User: The target is a cation transport ATPase from Spirochaetaceae, possibly just one domain of it.

Target sequence: MNNERTTAILDVDGATCTSCVYTIEHVGKRIKGVNDVYVDRASHQIQLDYDGNPDTVEKLITVVQRIGYNARLQQ

Starting antibody Fv, numbered sequentially along each chain (H: heavy, L: light; target residues take no prefix): VH: QVQLQQSGAEVMKPGASVKISCKGTGYTFTYYANEWVKQRPGHGLERIGEIYPEFGVTNYNEKFRGKATFTADKSSKTAYMQLSSLTSEDSAVYYCARKQFGSSHVIYWGQGTSVTVSS VL: DVLMTQTPLSLPVSLGDQASISCRSSQSLVYSDGNKDFEWYLQKPGQSPKLLIYKASNRASGVPDRFSGSGSGTDFTLKISRVEAEDLGVYYCFQSYYAPPTFGGGTKLEIK

A model of the two together, with the target as the first chain:
């Protein structure tokens, strides 16, 4: 059963480059509990489809930091 | 102070391989991609690609796939580029570089490493 | 790949002249959000390249106000209002909007 999905939006500080987007999406998809990661460059946001675990969000924020950008969960 | 210190000039024979180093100091090494740029006289600047040391992810300009290989050593805070099967076309100055945090633009450059491939 | 065409290839000037360098991309570099991943770099003789202008018009830290960048879409311009000796070197435009990121061929600013 694979249709229980939680969506989160993260705001990204700064403009991401094409290789940064690729790296965020590919590394982010390998985090345990992540189903998909999509970077919307136009809105400066990351759309996260995940298991709903707050630790999964924190791991994605850390990944984004290690690529060169701050991100925070949209509240 | 952010500094990128590259290894010294290399004179190589055709067909050999060379490995250029780039040590990053004054910042957290694993927080940034290490970028590589080639400059050949008369041909300007060409971006080769990058490595993200934290993740081991590499992105190559397709022109350089198979020619250049990126690695990084987190403990020594050093990125490497190996150039294989050297020809005269590989004679150039090679730069490592790093972007500013939170942006796409490059502000930190190494001093360059001259590679000369002579017959 | 996005082709970045700079003109002129060589720009001989006298000190104190105005200078204008053009860069044309083969594809638009302006996204729907107004983002412009377009930069100018200067490489002085014997030195590494240095960032002058980012996002088409923003001066990098420490860059004198005699440098100005403008443009949108496919056409971008760097202007120097009064050329000084320290401005001599090769100017490169650069885009990172499309993969792979690409440089222009360079414009050498030199004394007549």
């Amino acid at each position: 059963m694979n249709n229980e999905r939680t969506t989160a939006i993260l705001d990204v500080d700064g403009a991401t480059c094409t290789s940064c987007v690729y790296t965020i999406e590919h590394v982010g998809k390998r985090i345990k509990g992540v189903n998909d990661v999509y970077v919307d460059r136009a809105s400066h946001q990351i759309q996260l489809d995940y298991d709903g675990n707050p630790d999964t969000v924190e791991k994605l924020i850390t990944v984004v930091q290690r690529i060169g950008y701050n991100a925070r969960l949209q509240q | 102070q952010v500094q990128l210190q590259q290894s010294g000039a290399e004179v190589m024979k055709p067909g050999a391989s060379v490995k250029i180093s780039c040590k990053g100091t004054g910042y957290t090494f694993t927080y940034y991609a290490n970028e590589w740029v080639k400059q050949r006289p008369g041909h300007g600047l060409e971006r080769i690609g990058e490595i993200y040391p934290e993740f081991g992810v590499t992105n190559y300009n397709e022109k350089f796939r198979g020619k250049a290989t990126f690695t990084a050593d987190k403990s020594s805070k050093t990125a490497y580029m190996q150039l294989s099967s050297l020809t005269s076309e590989d004679s150039a100055v090679y730069y490592c570089a790093r972007k500013q945090f939170g942006s796409s633009h490059v502000i930190y450059w190494g001093q360059g490493t001259s590679v000369t491939v002579s017959s | 790949d996005v082709l970045m065409t700079q003109t002129p290839l060589s720009l001989p000037v006298s000190l104190g002249d105005q200078a204008s360098i053009s860069c044309r991309s083969s594809q638009s570099l302006v996204y729907s959000d107004g983002n412009k991943d377009f930069e100018w770099y200067l490489q002085k003789p014997g030195q590494s390249p240095k960032l002058l202008i980012y996002k088409a018009s923003n001066r990098a830290s420490g860059v004198p106000d005699r440098f100005s960048g403008s443009g949108s879409g496919t056409d971008f311009t760097l202007k120097i209002s009064r050329v000084e000796a320290e401005d001599l070197g090769v100017y490169y435009c650069f885009q990172s909007y499309y993969a792979p990121p690409t440089f222009g061929g360079g414009t050498k600013l030199e004394i007549k």

Model: All structures and binding effects here come from computational prediction, not laboratory measurement.

User: After H:Gly102Pro + H:Ser103Lys + L:Tyr97Gly, does the binder bind more or less avidly?

Model: Much less avidly, the prediction says, and no reliable pose emerges. Originally, the CDR-H3 backbone at H:Gly102 and H:Ser103 hydrogen-bonds to Gly68 and Tyr69, and that of L:Tyr97 in CDR-L3 to Thr18 and Arg41. Proline may distort its loop, but no single change can be blamed.

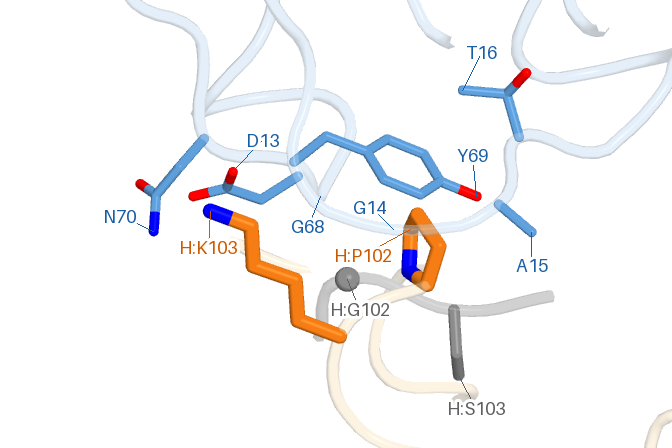
H:Gly102Pro + H:Ser103Lys laid onto the earlier pose near Gly68 and Tyr69, with old side chains gray, new ones orange and target residues blue. These views use one predicted model apiece and draw its polar contacts as dashes; the text goes by what most predictions agree on, which may be fewer bonds.

User: Would you expect L:Ser32Thr + L:Asp37Val to loosen the hold?

Model: No, the predicted hold is about the same. In CDR-L1, either residue at L:32 only grazes Ala42, while valine gives up the salt bridge to Arg41. New contacts, including H:Asn59 against Tyr22, may compensate.

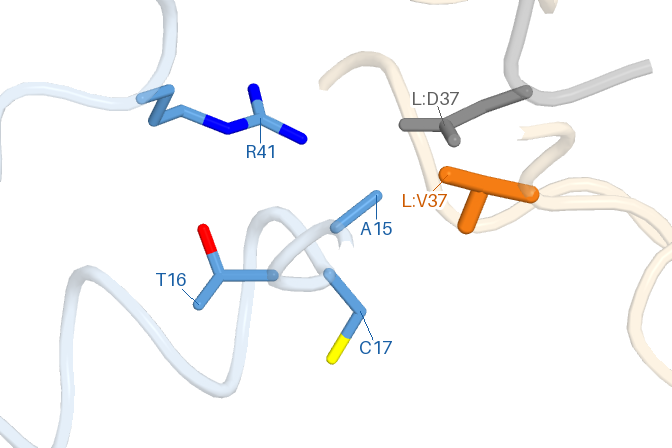
L:Asp37Val near Ala15, Cys17 and Arg41.

User: Which direction does binding move with H:Ser103Gly + L:Ser96Ala?

Model: Nowhere much, by prediction. Glycine keeps the backbone bond to Tyr69, which needs no side chain, and alanine brushes Cys17 and Thr18 as serine does.

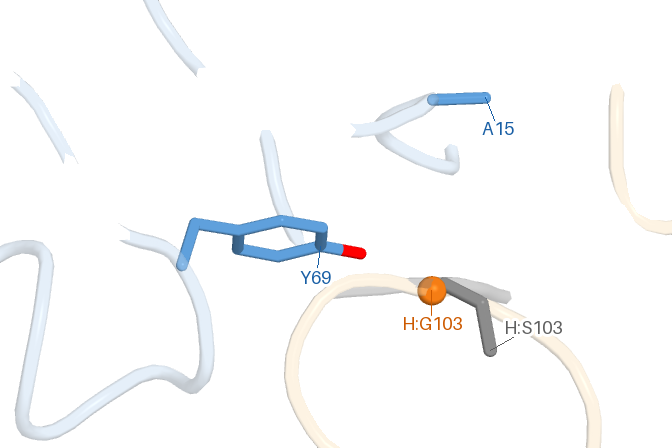
H:Ser103Gly beside Ala15 and Tyr69.

User: Is binding more or less avid after H:Phe55Glu + L:Asp37Thr?

Model: Far less in the model, which cannot place this candidate confidently. H:Phe55 in CDR-H2 normally rests on Val27, Val63, Arg66 and Ile67, a largely hydrophobic patch ill suited to a carboxylate. Since L:Asp37 has proved replaceable, losing the ring is the likelier cause.

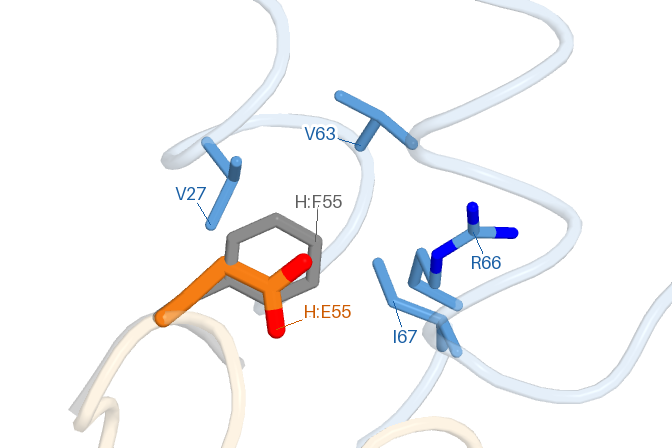
H:Phe55Glu laid onto the earlier pose by Val27, Val63, Arg66 and Ile67.

User: Should H:Gly102Thr + L:Asp33Tyr loosen the hold?

Model: Yes, it is predicted to loosen greatly, with no dependable pose. In the template, H:Gly102 bonds to Gly68, and L:Asp33 only skims Arg41, Ala42 and His44. Both replacements add bulk, but the contacts do not reveal the cause.

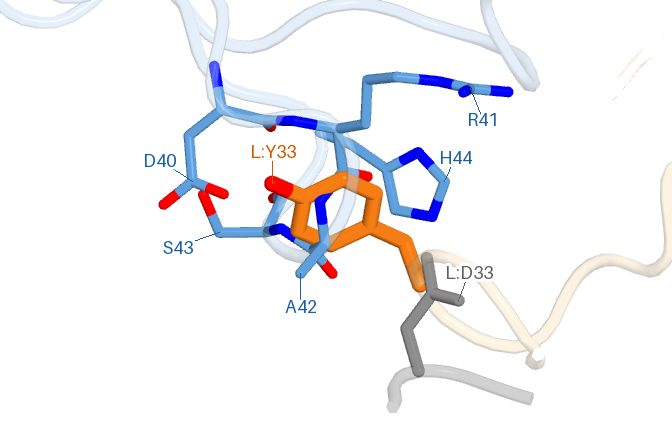
L:Asp33Tyr laid onto the earlier pose near Arg41, Ala42 and His44.

User: Which way does binding go with H:Tyr31Arg + H:Gly102Phe?

Model: Sharply downward in the prediction, and the pose is uncertain. H:Tyr31 in CDR-H1 normally packs against Arg66 and hydrogen-bonds to it, whereas arginine might repel it. Phenylalanine could also disturb the bond to Gly68.

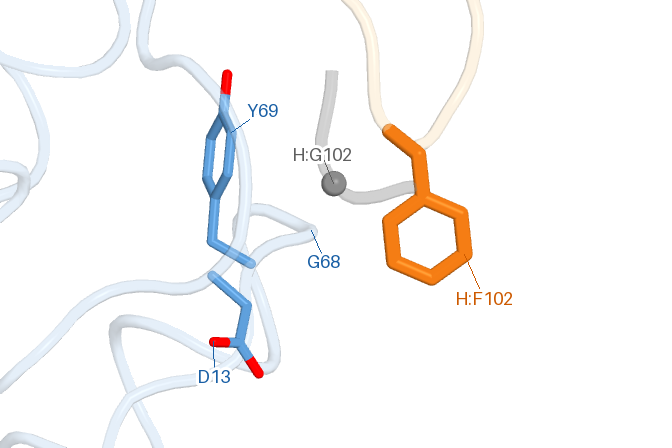
H:Gly102Phe near Asp13, Gly68 and Tyr69.

User: After H:Thr58Ser + L:Ala99Leu, is binding more or less avid?

Model: More avid, by prediction, so this candidate becomes the template. Neither residue at H:58 makes steady contact, but the longer leucine in CDR-L3 extends alanine's packing on Thr18 to Ser19. Backbone bonds also appear from H:Tyr31 to Gly68 and from H:Gly102 to Ala15. Leucine plausibly contributes, though it is not tested alone.

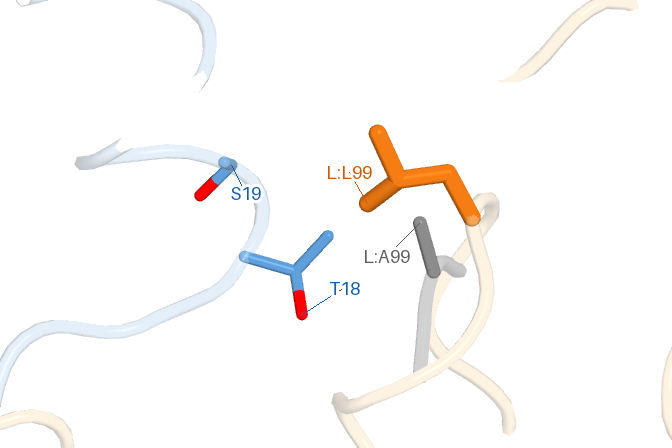
L:Ala99Leu beside Thr18 and Ser19.

User: Would you expect H:Ala33Tyr + H:Gly102Lys to loosen the hold?

Model: No, the modelled hold tightens, and both changes join the template. Where alanine makes no steady contact, H:Tyr33 reaches from CDR-H1 to pack on Ser19 and hydrogen-bond to its backbone and to Thr23. H:Lys102 trades glycine's backbone bonds with Ala15 and Gly68 for packing on Gly68 and Tyr69 and its own bond to the Gly68 backbone.

The pose shifts, bringing H:Val57 onto Tyr22 and costing H:Tyr31 its hydrogen bonds. That rearrangement may be why a large residue now fits at H:102.

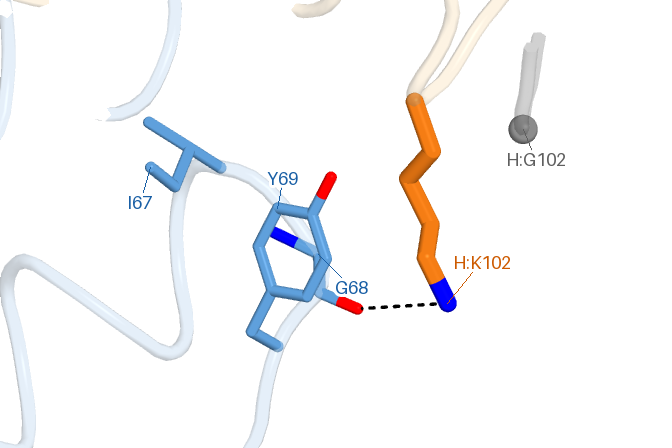
H:Gly102Lys near Ile67, Gly68 and Tyr69, with the old binder laid onto the new pose.

User: Which direction does binding move with H:Lys99Arg + L:Tyr98Glu?

Model: Steeply downward, as computed. H:Lys99 in CDR-H3 hydrogen-bonds to Ser19, which arginine hardly touches; its broader tip may fit poorly. Glutamate brings a charge close to Thr18, where tyrosine has no steady contact, and L:Tyr97 comes off Arg41. Either change could be responsible.

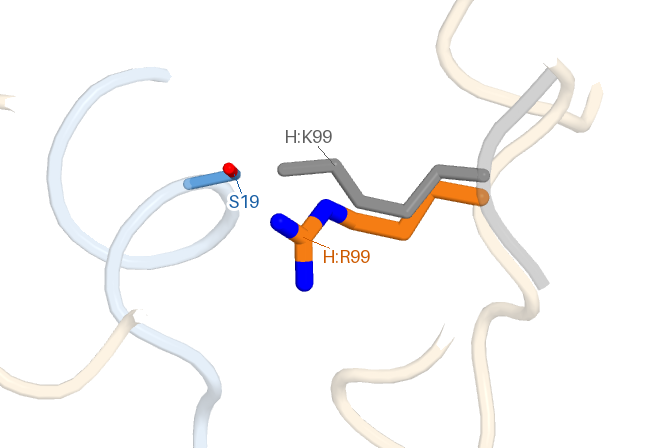
H:Lys99Arg beside Ser19.

User: Does H:Gly56Asp + H:Phe101Pro + L:Val30Leu make binding more or less avid?

Model: More avid, the model suggests, and all three enter the template. H:Asp56 makes a backbone bond to Arg30 that glycine lacks, and its charge may suit that neighbor. H:Pro101 keeps phenylalanine's packing on Ile67, though not on Gly68, and may stiffen CDR-H3. L:30 stays clear of the target. The individual contributions cannot be separated.

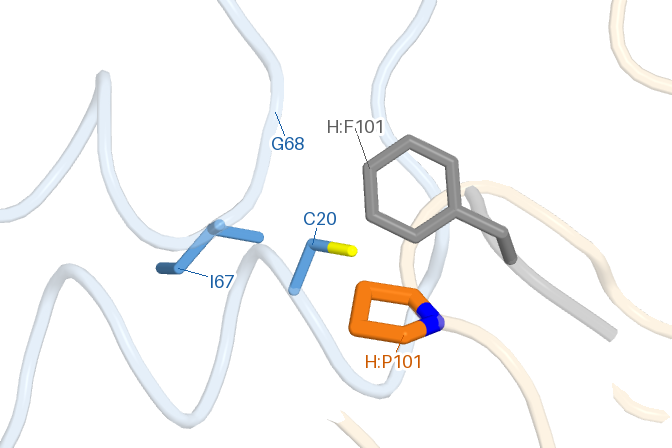
H:Phe101Pro near Cys20, Ile67 and Gly68.

User: Would H:Tyr52Glu + L:Tyr98Gly loosen the hold?

Model: Yes, it is predicted to loosen. H:Tyr52 only brushes Thr23, Arg66 and Ile67, and L:Tyr98 only Thr18; of these, just the touch on Thr23 survives. Yet H:Val57 also leaves Thr23 and Val27, and H:Pro101 leaves Ile67, so the rings may support neighboring contacts.

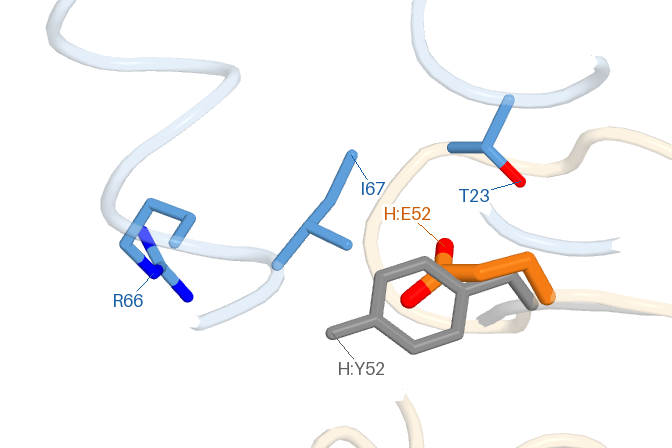
H:Tyr52Glu near Thr23, Arg66 and Ile67.

User: Where does binding go with H:Tyr33Ala + H:Pro101Thr + H:Lys102Arg?

Model: Far downward, by prediction. Alanine forfeits tyrosine's contacts with Ser19 and Thr23, threonine loses Ile67, and H:Lys99 releases Ser19. Arginine keeps lysine's contacts and adds a salt bridge to Asp13, which apparently cannot offset those losses.

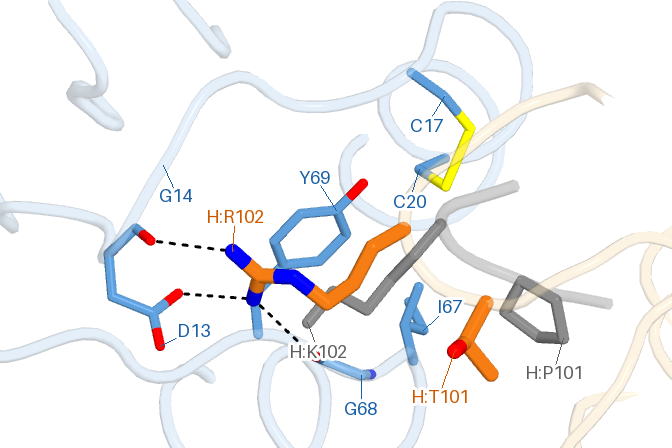
H:Lys102Arg + H:Pro101Thr near Asp13, Ile67, Gly68 and Tyr69.

User: After H:Lys102Val + L:Asp37Leu, is binding more or less avid?

Model: Apparently neither; predicted binding is about level. Valine loses the hydrogen bond to Gly68 but still packs on Gly68 and Tyr69, suggesting that packing matters more than charge here. Leucine drops the Arg41 salt bridge, while new packing by H:Tyr52 on Thr23 and L:Asn35 on Ala15 may compensate.

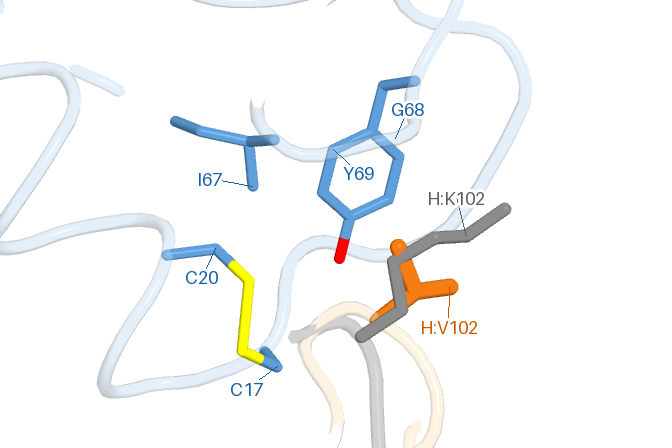
H:Lys102Val near Ile67, Gly68 and Tyr69.

User: Would you expect H:Asp56Pro + L:Tyr97Trp to loosen the hold?

Model: No, the computed hold is essentially unchanged. Proline retains the backbone bond to Arg30, so aspartate's charge looks optional. Tryptophan, like tyrosine, lies against Arg41 and bonds to Thr18 through its backbone, although L:Asp33 loses its packing and salt bridge with Arg41.

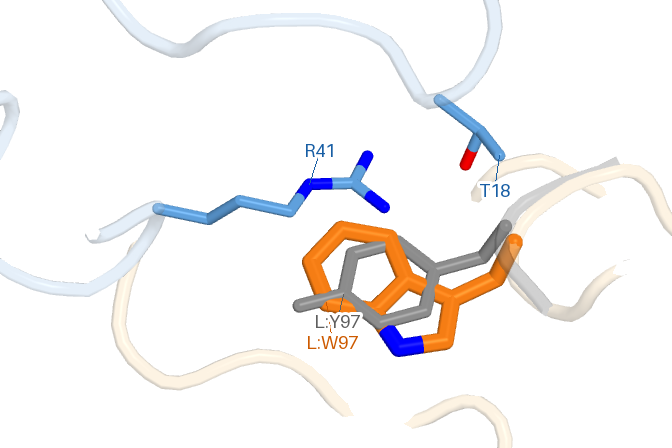
L:Tyr97Trp beside Thr18 and Arg41.

User: Which direction does binding move with H:Val57Gly + L:Tyr97Phe?

Model: Downward, in the prediction. Phenylalanine preserves tyrosine's contacts, but glycine has no side chain to replace valine's packing on the helical residues Tyr22, Thr23 and Val27. The backbone bond from H:Ser58 to Tyr22 goes too, making the CDR-H2 change the likelier cause.

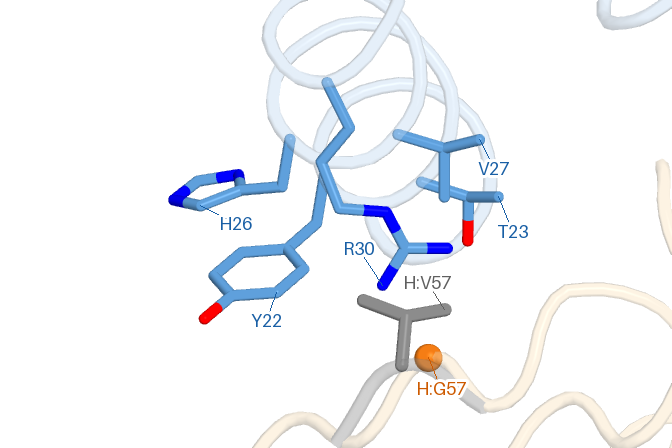
H:Val57Gly near Tyr22, Thr23 and Val27.

User: Is binding more or less avid after L:Ser32Gly + L:Asp33Glu + L:Tyr97Asn?

Model: Neither, as modelled. L:32 still grazes Ala42, while glutamate loses aspartate's contacts with Arg41 and His44. Asparagine swaps tyrosine's Thr18 bond and Arg41 packing for a backbone bond to Arg41. L:Tyr31 now packs on and hydrogen-bonds to that arginine, perhaps filling the gap.

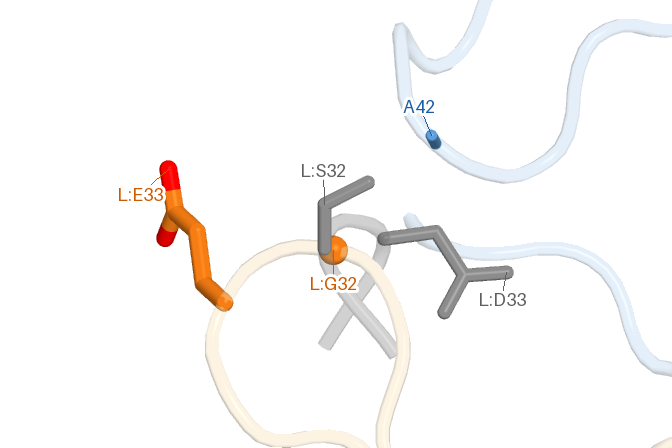
L:Asp33Glu + L:Ser32Gly near Ala42, with the old binder laid onto the new pose.

User: Should L:Tyr31Leu + L:Tyr98Lys loosen the hold?

Model: No, little change is predicted. Leucine packs on Arg41, which the template's L:Tyr31 does not steadily touch, while L:Asp33 and L:Tyr97 lose their contacts with it. Lysine gives up only a light touch on Thr18. Arg41 seems to accept interchangeable partners.

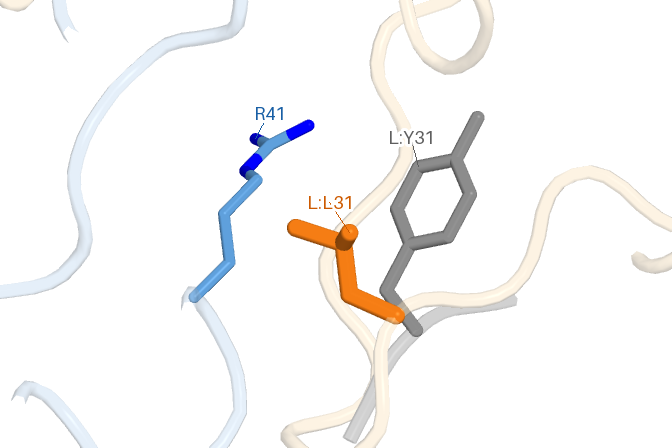
L:Tyr31Leu beside Arg41.

User: Which way does binding move with L:Ser32Pro + L:Ser96Asn + L:Tyr98Phe?

Model: It stays roughly flat in the model. Proline still skims Ala42, and asparagine keeps serine's backbone bond to Thr18. Only the faint contact of L:98 with Thr18 and the packing of L:Asp33 on Arg41 disappear.

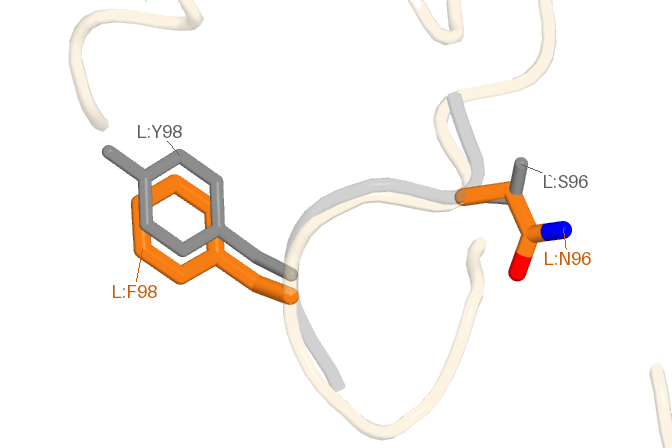
L:Ser96Asn + L:Tyr98Phe, with no target residue close enough to draw.

User: Which design is best overall, and what does this target want?

Model: The best is the template carrying H:Ala33Tyr + H:Gly56Asp + H:Thr58Ser + H:Phe101Pro + H:Gly102Lys + L:Val30Leu + L:Ala99Leu. It is predicted to bind far better than the start, with a confidently modelled interface.

Its sequence: VH: QVQLQQSGAEVMKPGASVKISCKGTGYTFTYYYNEWVKQRPGHGLERIGEIYPEFDVSNYNEKFRGKATFTADKSSKTAYMQLSSLTSEDSAVYYCARKQPKSSHVIYWGQGTSVTVSS VL: DVLMTQTPLSLPVSLGDQASISCRSSQSLLYSDGNKDFEWYLQKPGQSPKLLIYKASNRASGVPDRFSGSGSGTDFTLKISRVEAEDLGVYYCFQSYYLPPTFGGGTKLEIK

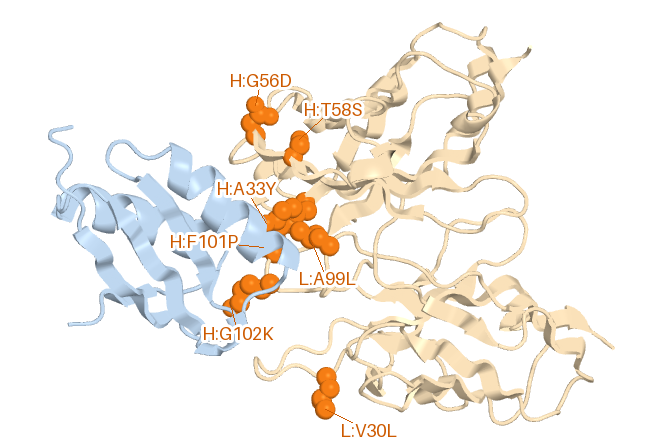
The whole final complex, with the target pale blue, the binder pale orange and side chains that differ from the start as orange spheres.

The predictions favor hydrophobic heavy-chain packing on the target's helices: an aromatic H:Phe55 on Val27, Val63 and Arg66, a branched H:Val57 on Tyr22, Thr23 and Val27, and a compact H:Pro101 on Ile67. They favor hydrogen bonds to Ser19 from H:Tyr33, H:Glu50 and H:Lys99, with leucine at L:99 covering Thr18. In the final pose, lysine or valine at H:102 can pack on Gly68 and Tyr69.

Backbone contacts at H:56 and L:96 tolerate different side chains, and the light-chain salt bridges to Arg41 appear replaceable. Because the changes come in groups, the cautions are inferences: avoid glutamate at H:52 or H:55, stripping the side chain from H:33 or H:57, and arginine at H:99. In these predictions, an extra salt bridge does not make up for losing the central packing and hydrogen bonds.